# Designing a minibinder for an Anaerolineales zinc ribbon protein

This site posed a mixed chemical problem: an extended stretch of backbone and greasy side chains lay beside several carboxylates, so a binder had to bury one surface while accommodating the charges on the other. The target was a TFIIB-type zinc ribbon-containing protein from Anaerolineales. All structures and outcomes here came from prediction, and none was measured.

Target sequence: MSERVRLIPLQCPRCSTPVAAQPDEVAWVCAQCGQGMLLSDEEGVQRLDVFFSSAVPSGKVGNPFWVARGVVRPLVRQTYQGDASQEMHTWWAVPRLFFIPAFRLKIEESVALGVKYLLQPVRMEVGSPVPFKPVVVSPEDLVPLAEFMVMNIEAERKDALREFRFEIGLDSPQLWILP

Starting binder: EIIIIYEITVYPRLSRKGIKYIISFTISNGIQYVAFIPKKEAFLAIAELMKKTKTITIEELEKKLNETVEKFQ

Predicted starting complex, target first:
Amino acid sequence: MSERVRLIPLQCPRCSTPVAAQPDEVAWVCAQCGQGMLLSDEEGVQRLDVFFSSAVPSGKVGNPFWVARGVVRPLVRQTYQGDASQEMHTWWAVPRLFFIPAFRLKIEESVALGVKYLLQPVRMEVGSPVPFKPVVVSPEDLVPLAEFMVMNIEAERKDALREFRFEIGLDSPQLWILP
Amino acid sequence: EIIIIYEITVYPRLSRKGIKYIISFTISNGIQYVAFIPKKEAFLAIAELMKKTKTITIEELEKKLNETVEKFQ
């Protein structure tokens, strides 16, 4: 309908404890009750399940990632030389788990880290809550980052890629705190 | 209730749905608020309005922000 401005208080939706947010932060865990929180411009502060990996080293700050299963459907692959189409089709024939960094990184570093974890998925065994870096990527913004990751993987195959077009769908992302 | 506004931060944020213009501030009881402003011109006007506003109720502030947005339809 008409878009109206709402003043959204940053408080835990479970216990009302105020959030101490940095600029651009979009998700938190309540310091009082442990409830995960996600800022939505349409719904205000919503409850969010936050998962903590037991693999985060003792005494370290965890890194937040949006983790989503993605289906990639290649449409066009053209090359100047070579033909890695079979390797591509084999790889994307099954859904893949995308790990999209949600903390501050240069775009190149974010894509490289996401590709690393897509190719070698991190084990996600649930552990105890740990401190983590600010979450600055909204789940509504994940598809462009996932697309860059797919393009990077395909550009590094052993052919001379000229054109690659594809479609991607991500399922509901989960927020994971990983090493 | 009458509030005092502190720590005003204004910034654009790029989103998949376009640019979101964000105003964040803290009130006298320590609670932070965030507002998403739909247009750049309204955002700039609201940033100036917020700098000049010392005491107000949350209800009146929200009304002023929406009146400002309507000016830039």

The binder's third strand paired with the backbone of target I8 and L10, its second helix covered target V5 and L7, and its K20 bridged target D41 and E140. Each variant placed substitutions in the template, meaning the best binder so far.

## The third strand and its neighbors

Adding S to Y at position 15, R to N at 16 and F to L at 36 was predicted to weaken binding. Y15 gave up serine's hydrogen bond to target D141, while N16 kept the backbone bond there. L36 no longer reached target I8 or L39, and binder K20 lost target E140, so several losses could have contributed.

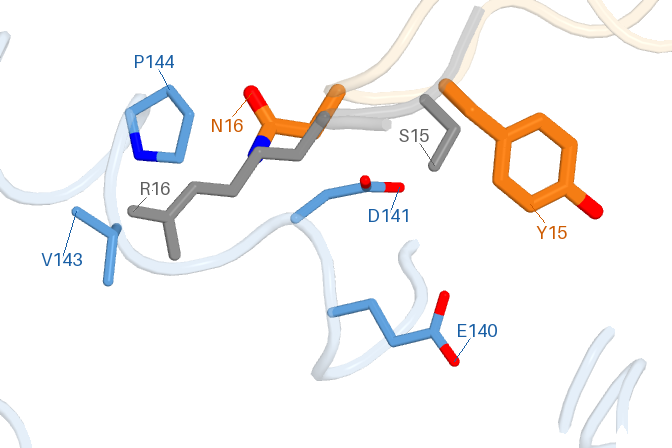
S to Y at 15 and R to N at 16 near target E140, D141, V143 and P144, with old side chains gray, new ones orange and target residues blue. Throughout, dashed lines are the polar contacts of just the one model drawn; some don't hold up in repeat predictions, and the text doesn't count them.

The forecast for F to M at position 36, I to K at 58 and V to A at 69 was a large setback. M36 retained target L39 and D41 but lost I8, and the K20 bridge to target E140 disappeared again. K58 put a charge beside the greasy target L7, while position 69 stayed peripheral.

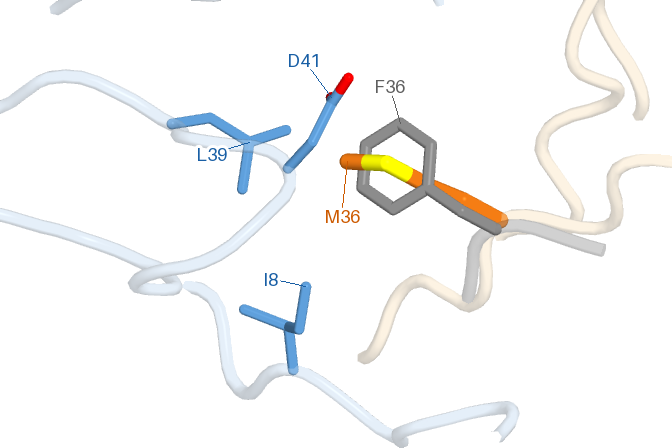
F to M at 36 with target I8, L39 and D41.

The variant with Y to T at position 11, A to V at 35 and F to E at 36 showed greatly diminished predicted binding. T11 lost tyrosine's hydrogen bond to target D24. E36 replaced a well-seated ring with a carboxylate beside target D41, a likely repulsion. V35 did gain contact with target V5 and L7.

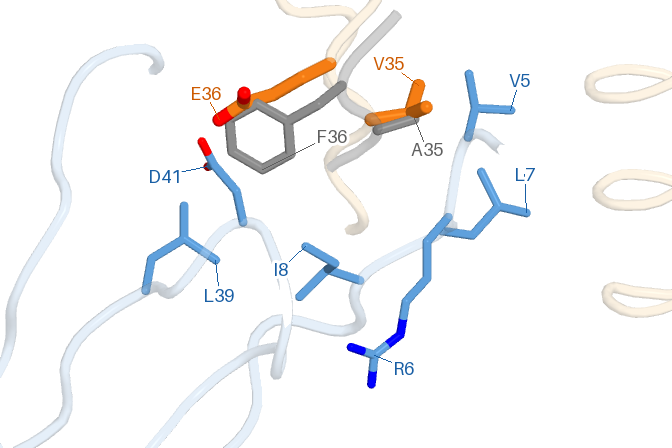
A to V at 35 and F to E at 36 with target V5, L7, I8, L39 and D41.

## Around the acidic patch

Combining R to K at position 13, R to A at 16 and I to L at 58 was likely an improvement, and this became the template. K13 hydrogen-bonded to the backbone of target D24 and V136, where arginine had only brushed the surface. A16 kept the backbone bond to target D141 and touched P144 instead of V143, while L58 withdrew from target L7. The lysine's bonds were a plausible gain, though no substitution was tested alone.

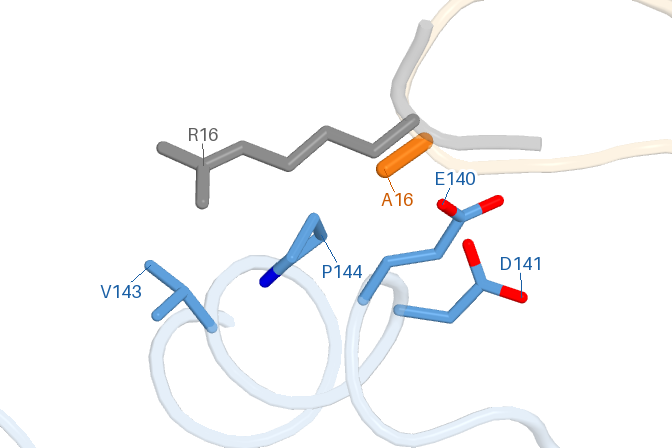
R to A at 16 with target E140, D141, V143 and P144.

Following A to M at position 16 and L to Y at 61, the modelled complex was much less stable. M16 reached further along the target helix, to L145 and F148, but Y61 largely lost leucine's contact with target L7. Touching more of that helix did not ensure a better design.

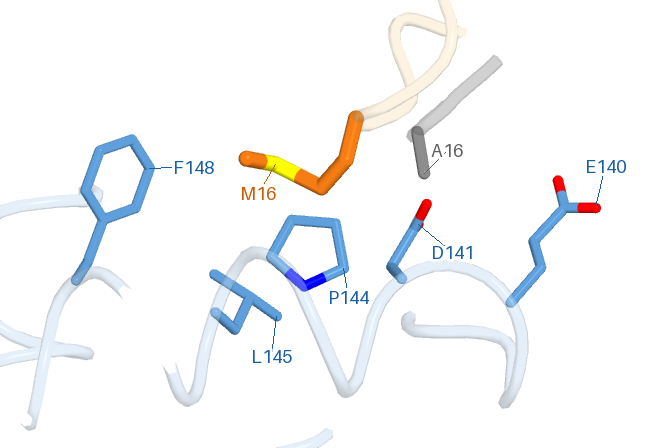
A to M at 16 with target D141, P144, L145 and F148.

With S to P at position 15 and K to E at 20, predicted binding came out weaker than the template's. Neither new residue held a steady contact. Reversing the charge removed the salt bridges to target D41 and E140, and binder K13 also lost its hydrogen bonds.

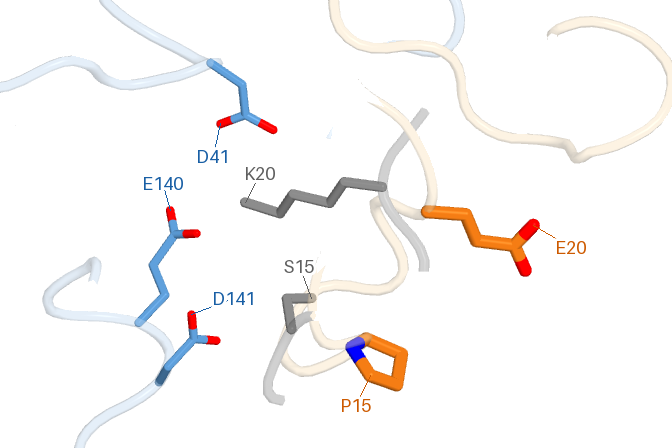
S to P at 15 and K to E at 20 with target D41, E140 and D141.

Introducing K to Q at position 20 and L to Q at 61 was expected to make binding far weaker. Neutral Q20 hydrogen-bonded to target D41 but could form no salt bridges. Q61 still met target L7, now offering a polar amide to a hydrocarbon surface.

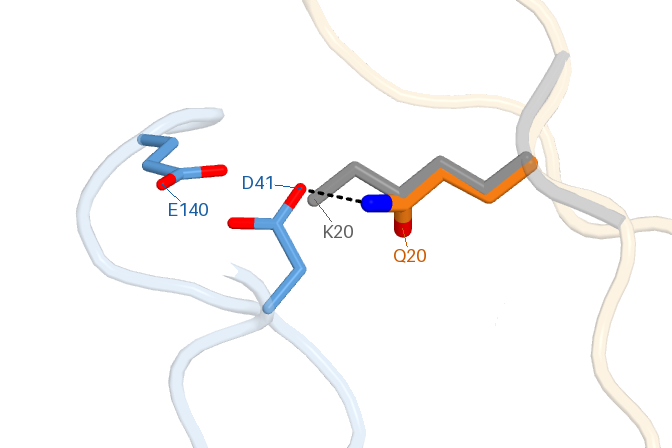
K to Q at 20 with target D41 and E140.

## The first strand and outer surface

The prediction for Y to F at position 11 with K to E at 51 was neutral, so the template stayed. Removing the hydroxyl cost a hydrogen bond to the backbone of target P23, but the ring settled against target D24, suggesting that bond was dispensable. Position 51 had no lasting target contact either way.

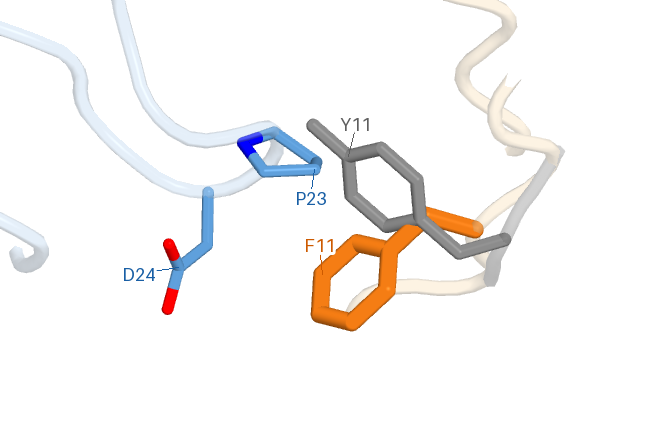
Y to F at 11 with target P23 and D24.

In the variant with S to D at position 28 and K to E at 51, predicted binding was preserved, and the template again stayed. Neither position engaged the target before or after, which probably explained why negative charge was tolerated.

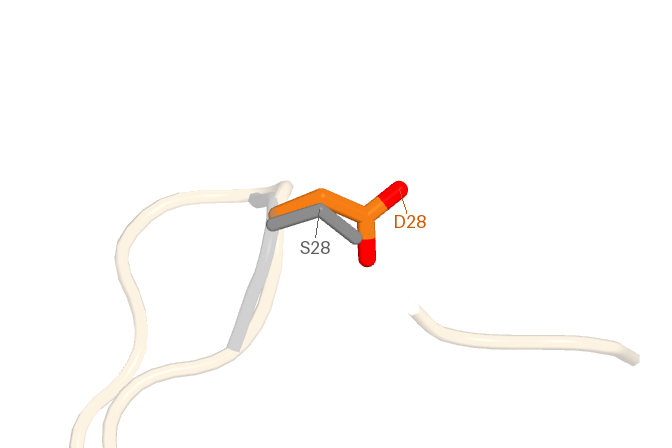
S to D at 28, with no target residue close enough to draw.

## The second helix and the acidic patch

The combination of K to H at position 20, L to V at 61 and N to S at 66 was likely a major setback. Histidine, short and mostly neutral, only grazed target D41. V61 still touched target L7, and S66 kept the hydrogen bond to target V5 but lost the packing against it.

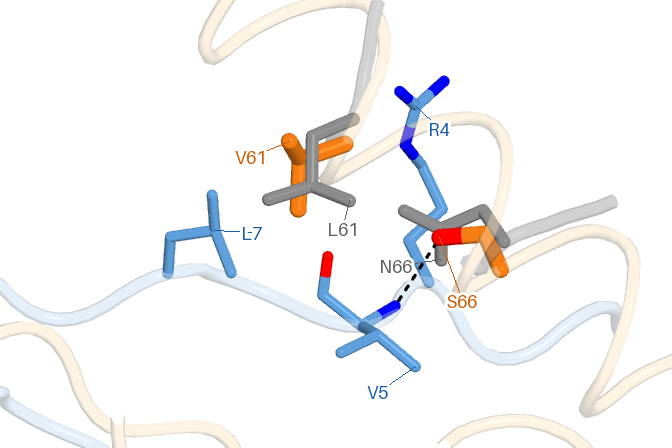
L to V at 61 and N to S at 66 with target R4, V5 and L7.

After A to I at position 16, E to Y at 62 and Q to R at 73, the computed complex was less stable. I16 touched target P144 and L145 but lost the backbone bond to D141. Y62 traded a salt bridge with target R4 for a hydrogen bond and left target L7. R73 stayed clear of the interface.

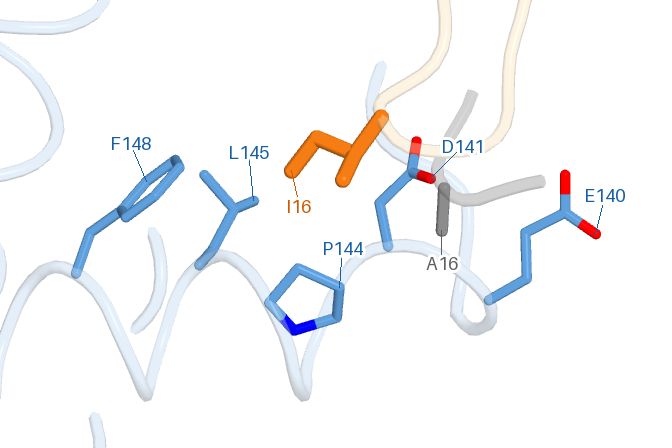
A to I at 16 with target D141, P144 and L145.

With K to R at position 20, L to V at 58 and E to R at 62, modelled binding fell far below the template's. R20 kept the bridges to target D41 and E140, and position 58 remained marginal. R62 lost the bridge to target R4, now a like charge, and most contact with target L7, making it the more obvious suspect.

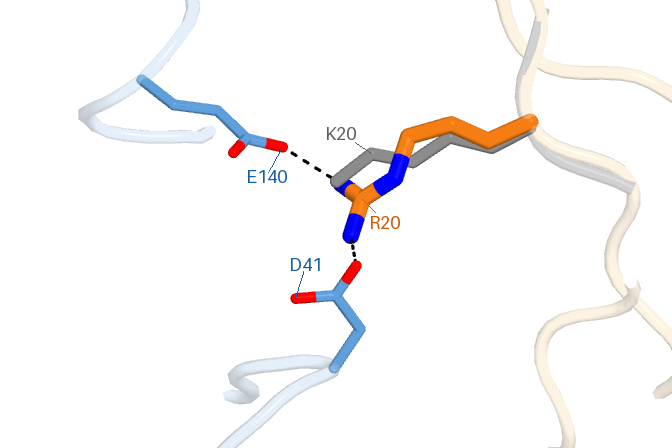
K to R at 20 with target D41 and E140.

## Along the binder's sheet

Adding V to P at position 10 and Y to F at 11 was predicted to tighten binding, and both entered the template. F11 lay against target P23 and D24 without tyrosine's hydrogen bond, while binder K13 and Q32 gained packing against target D24 and A21, respectively. Since F11 had appeared in a neutral variant, proline may have helped by shaping the strand. Position 10 had no steady target contact, so that remained an inference.

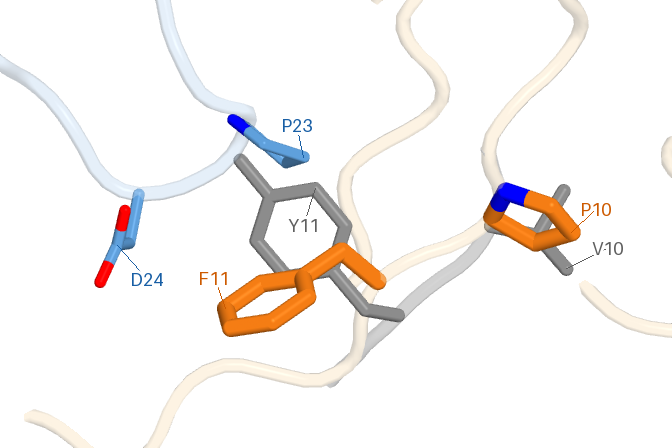
V to P at 10 and Y to F at 11 with target P23 and D24.

The computed verdict on K to Q at position 17, A to L at 35 and L to F at 61 was a setback. Q17 lost a faint contact with target E140. L35 pressed against target V5 and L7, and F61 kept L7, but binder I37 lost target V5. Crowding was possible, though the contacts gave no clear explanation.

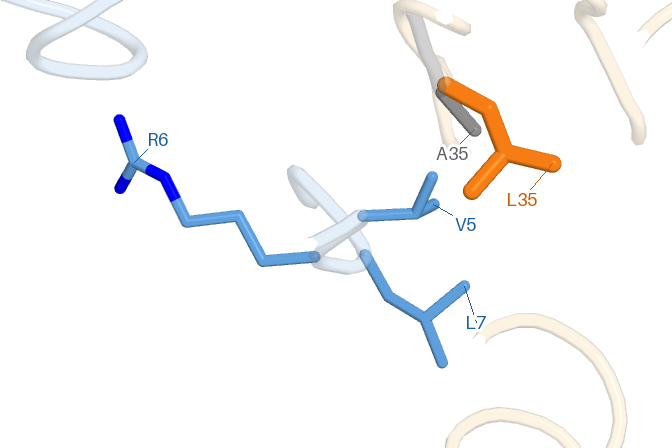
A to L at 35 with target V5, R6 and L7.

The variant carrying V to P at position 34 and L to V at 61 had sharply diminished predicted binding. Proline lacks an amide hydrogen, and the backbone pairing with target I8 vanished, along with side-chain contact with target L10. P34 touched target L39 instead, while V61 still met target L7.

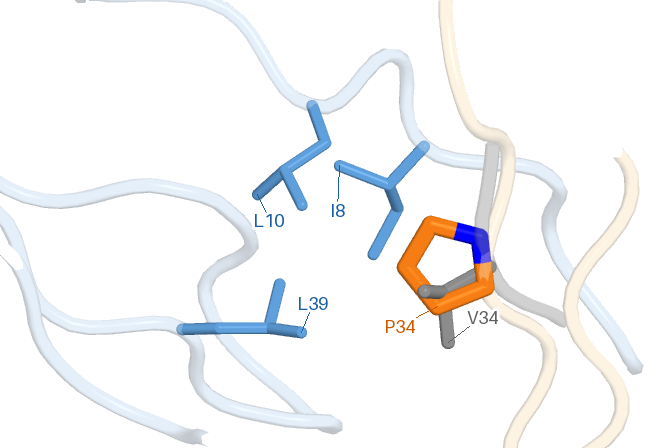
V to P at 34 with target I8, L10 and L39.

Together, I to M at position 27, P to K at 38 and Q to S at 73 were likely a setback. K38 added a salt bridge to target E3, which proline had merely touched, and the other positions stayed off the target. The contacts did not explain this result.

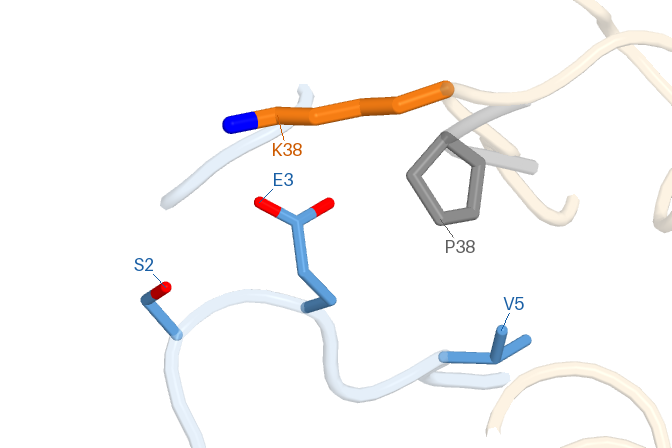
P to K at 38 with target S2, E3 and V5.

Following K to R at position 20, I to M at 22 and E to H at 70, the predicted complex was less stable. R20 again bridged target D41 and E140, M22 skimmed target P23 and D24, and position 70 stayed out of contact. Binder K13, A16 and P38 all lost packing, hinting at a subtle shift in fit.

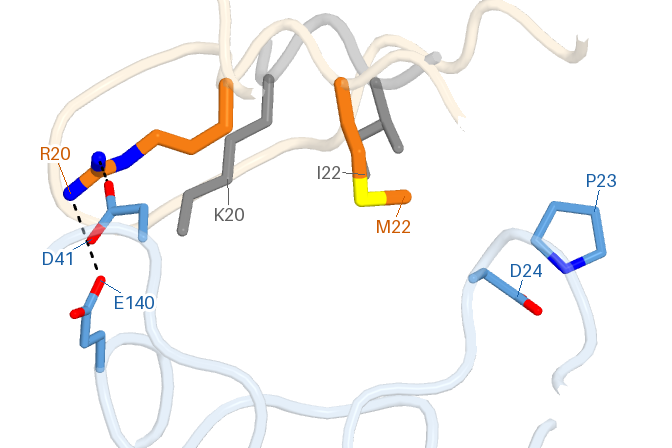
K to R at 20 and I to M at 22 with target P23, D24, D41 and E140.

## What the target wants

The best design, predicted to bind better than the start and with a confidently modelled interface, carried P10, F11, K13, A16 and L58.

Its sequence: EIIIIYEITPFPKLSAKGIKYIISFTISNGIQYVAFIPKKEAFLAIAELMKKTKTITLEELEKKLNETVEKFQ

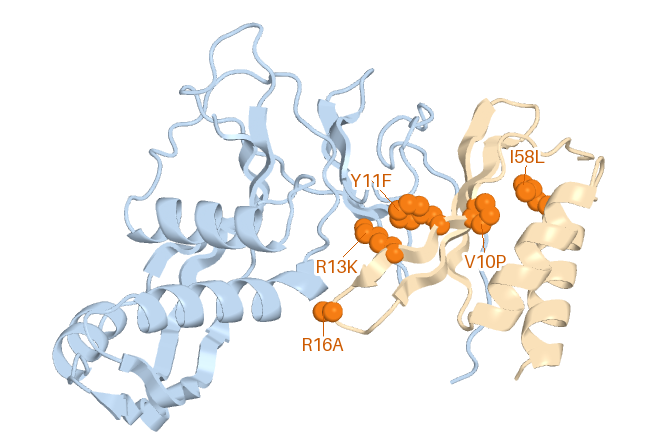
The final complex, with the target pale blue, the binder pale orange and side chains differing from the start as orange spheres.

The predictions favored an intact backbone pairing from binder Q32 and V34 to target L10 and I8, flanked by hydrophobic side chains: F36 against target I8 and L39, and L61 against target L7. At the acidic edge they favored binder K20 between target D41 and E140, K13 bonding to the target backbone, a small residue at 16 and an aromatic ring at 11.

They argued against proline at binder position 34, acids at 20 or 36, extra bulk at 35, and replacing L61 or E62. Even arginine at 20 appeared only in poorer variants, whereas positions 28 and 51 tolerated acids. Because substitutions always came in groups, these preferences remained inferences.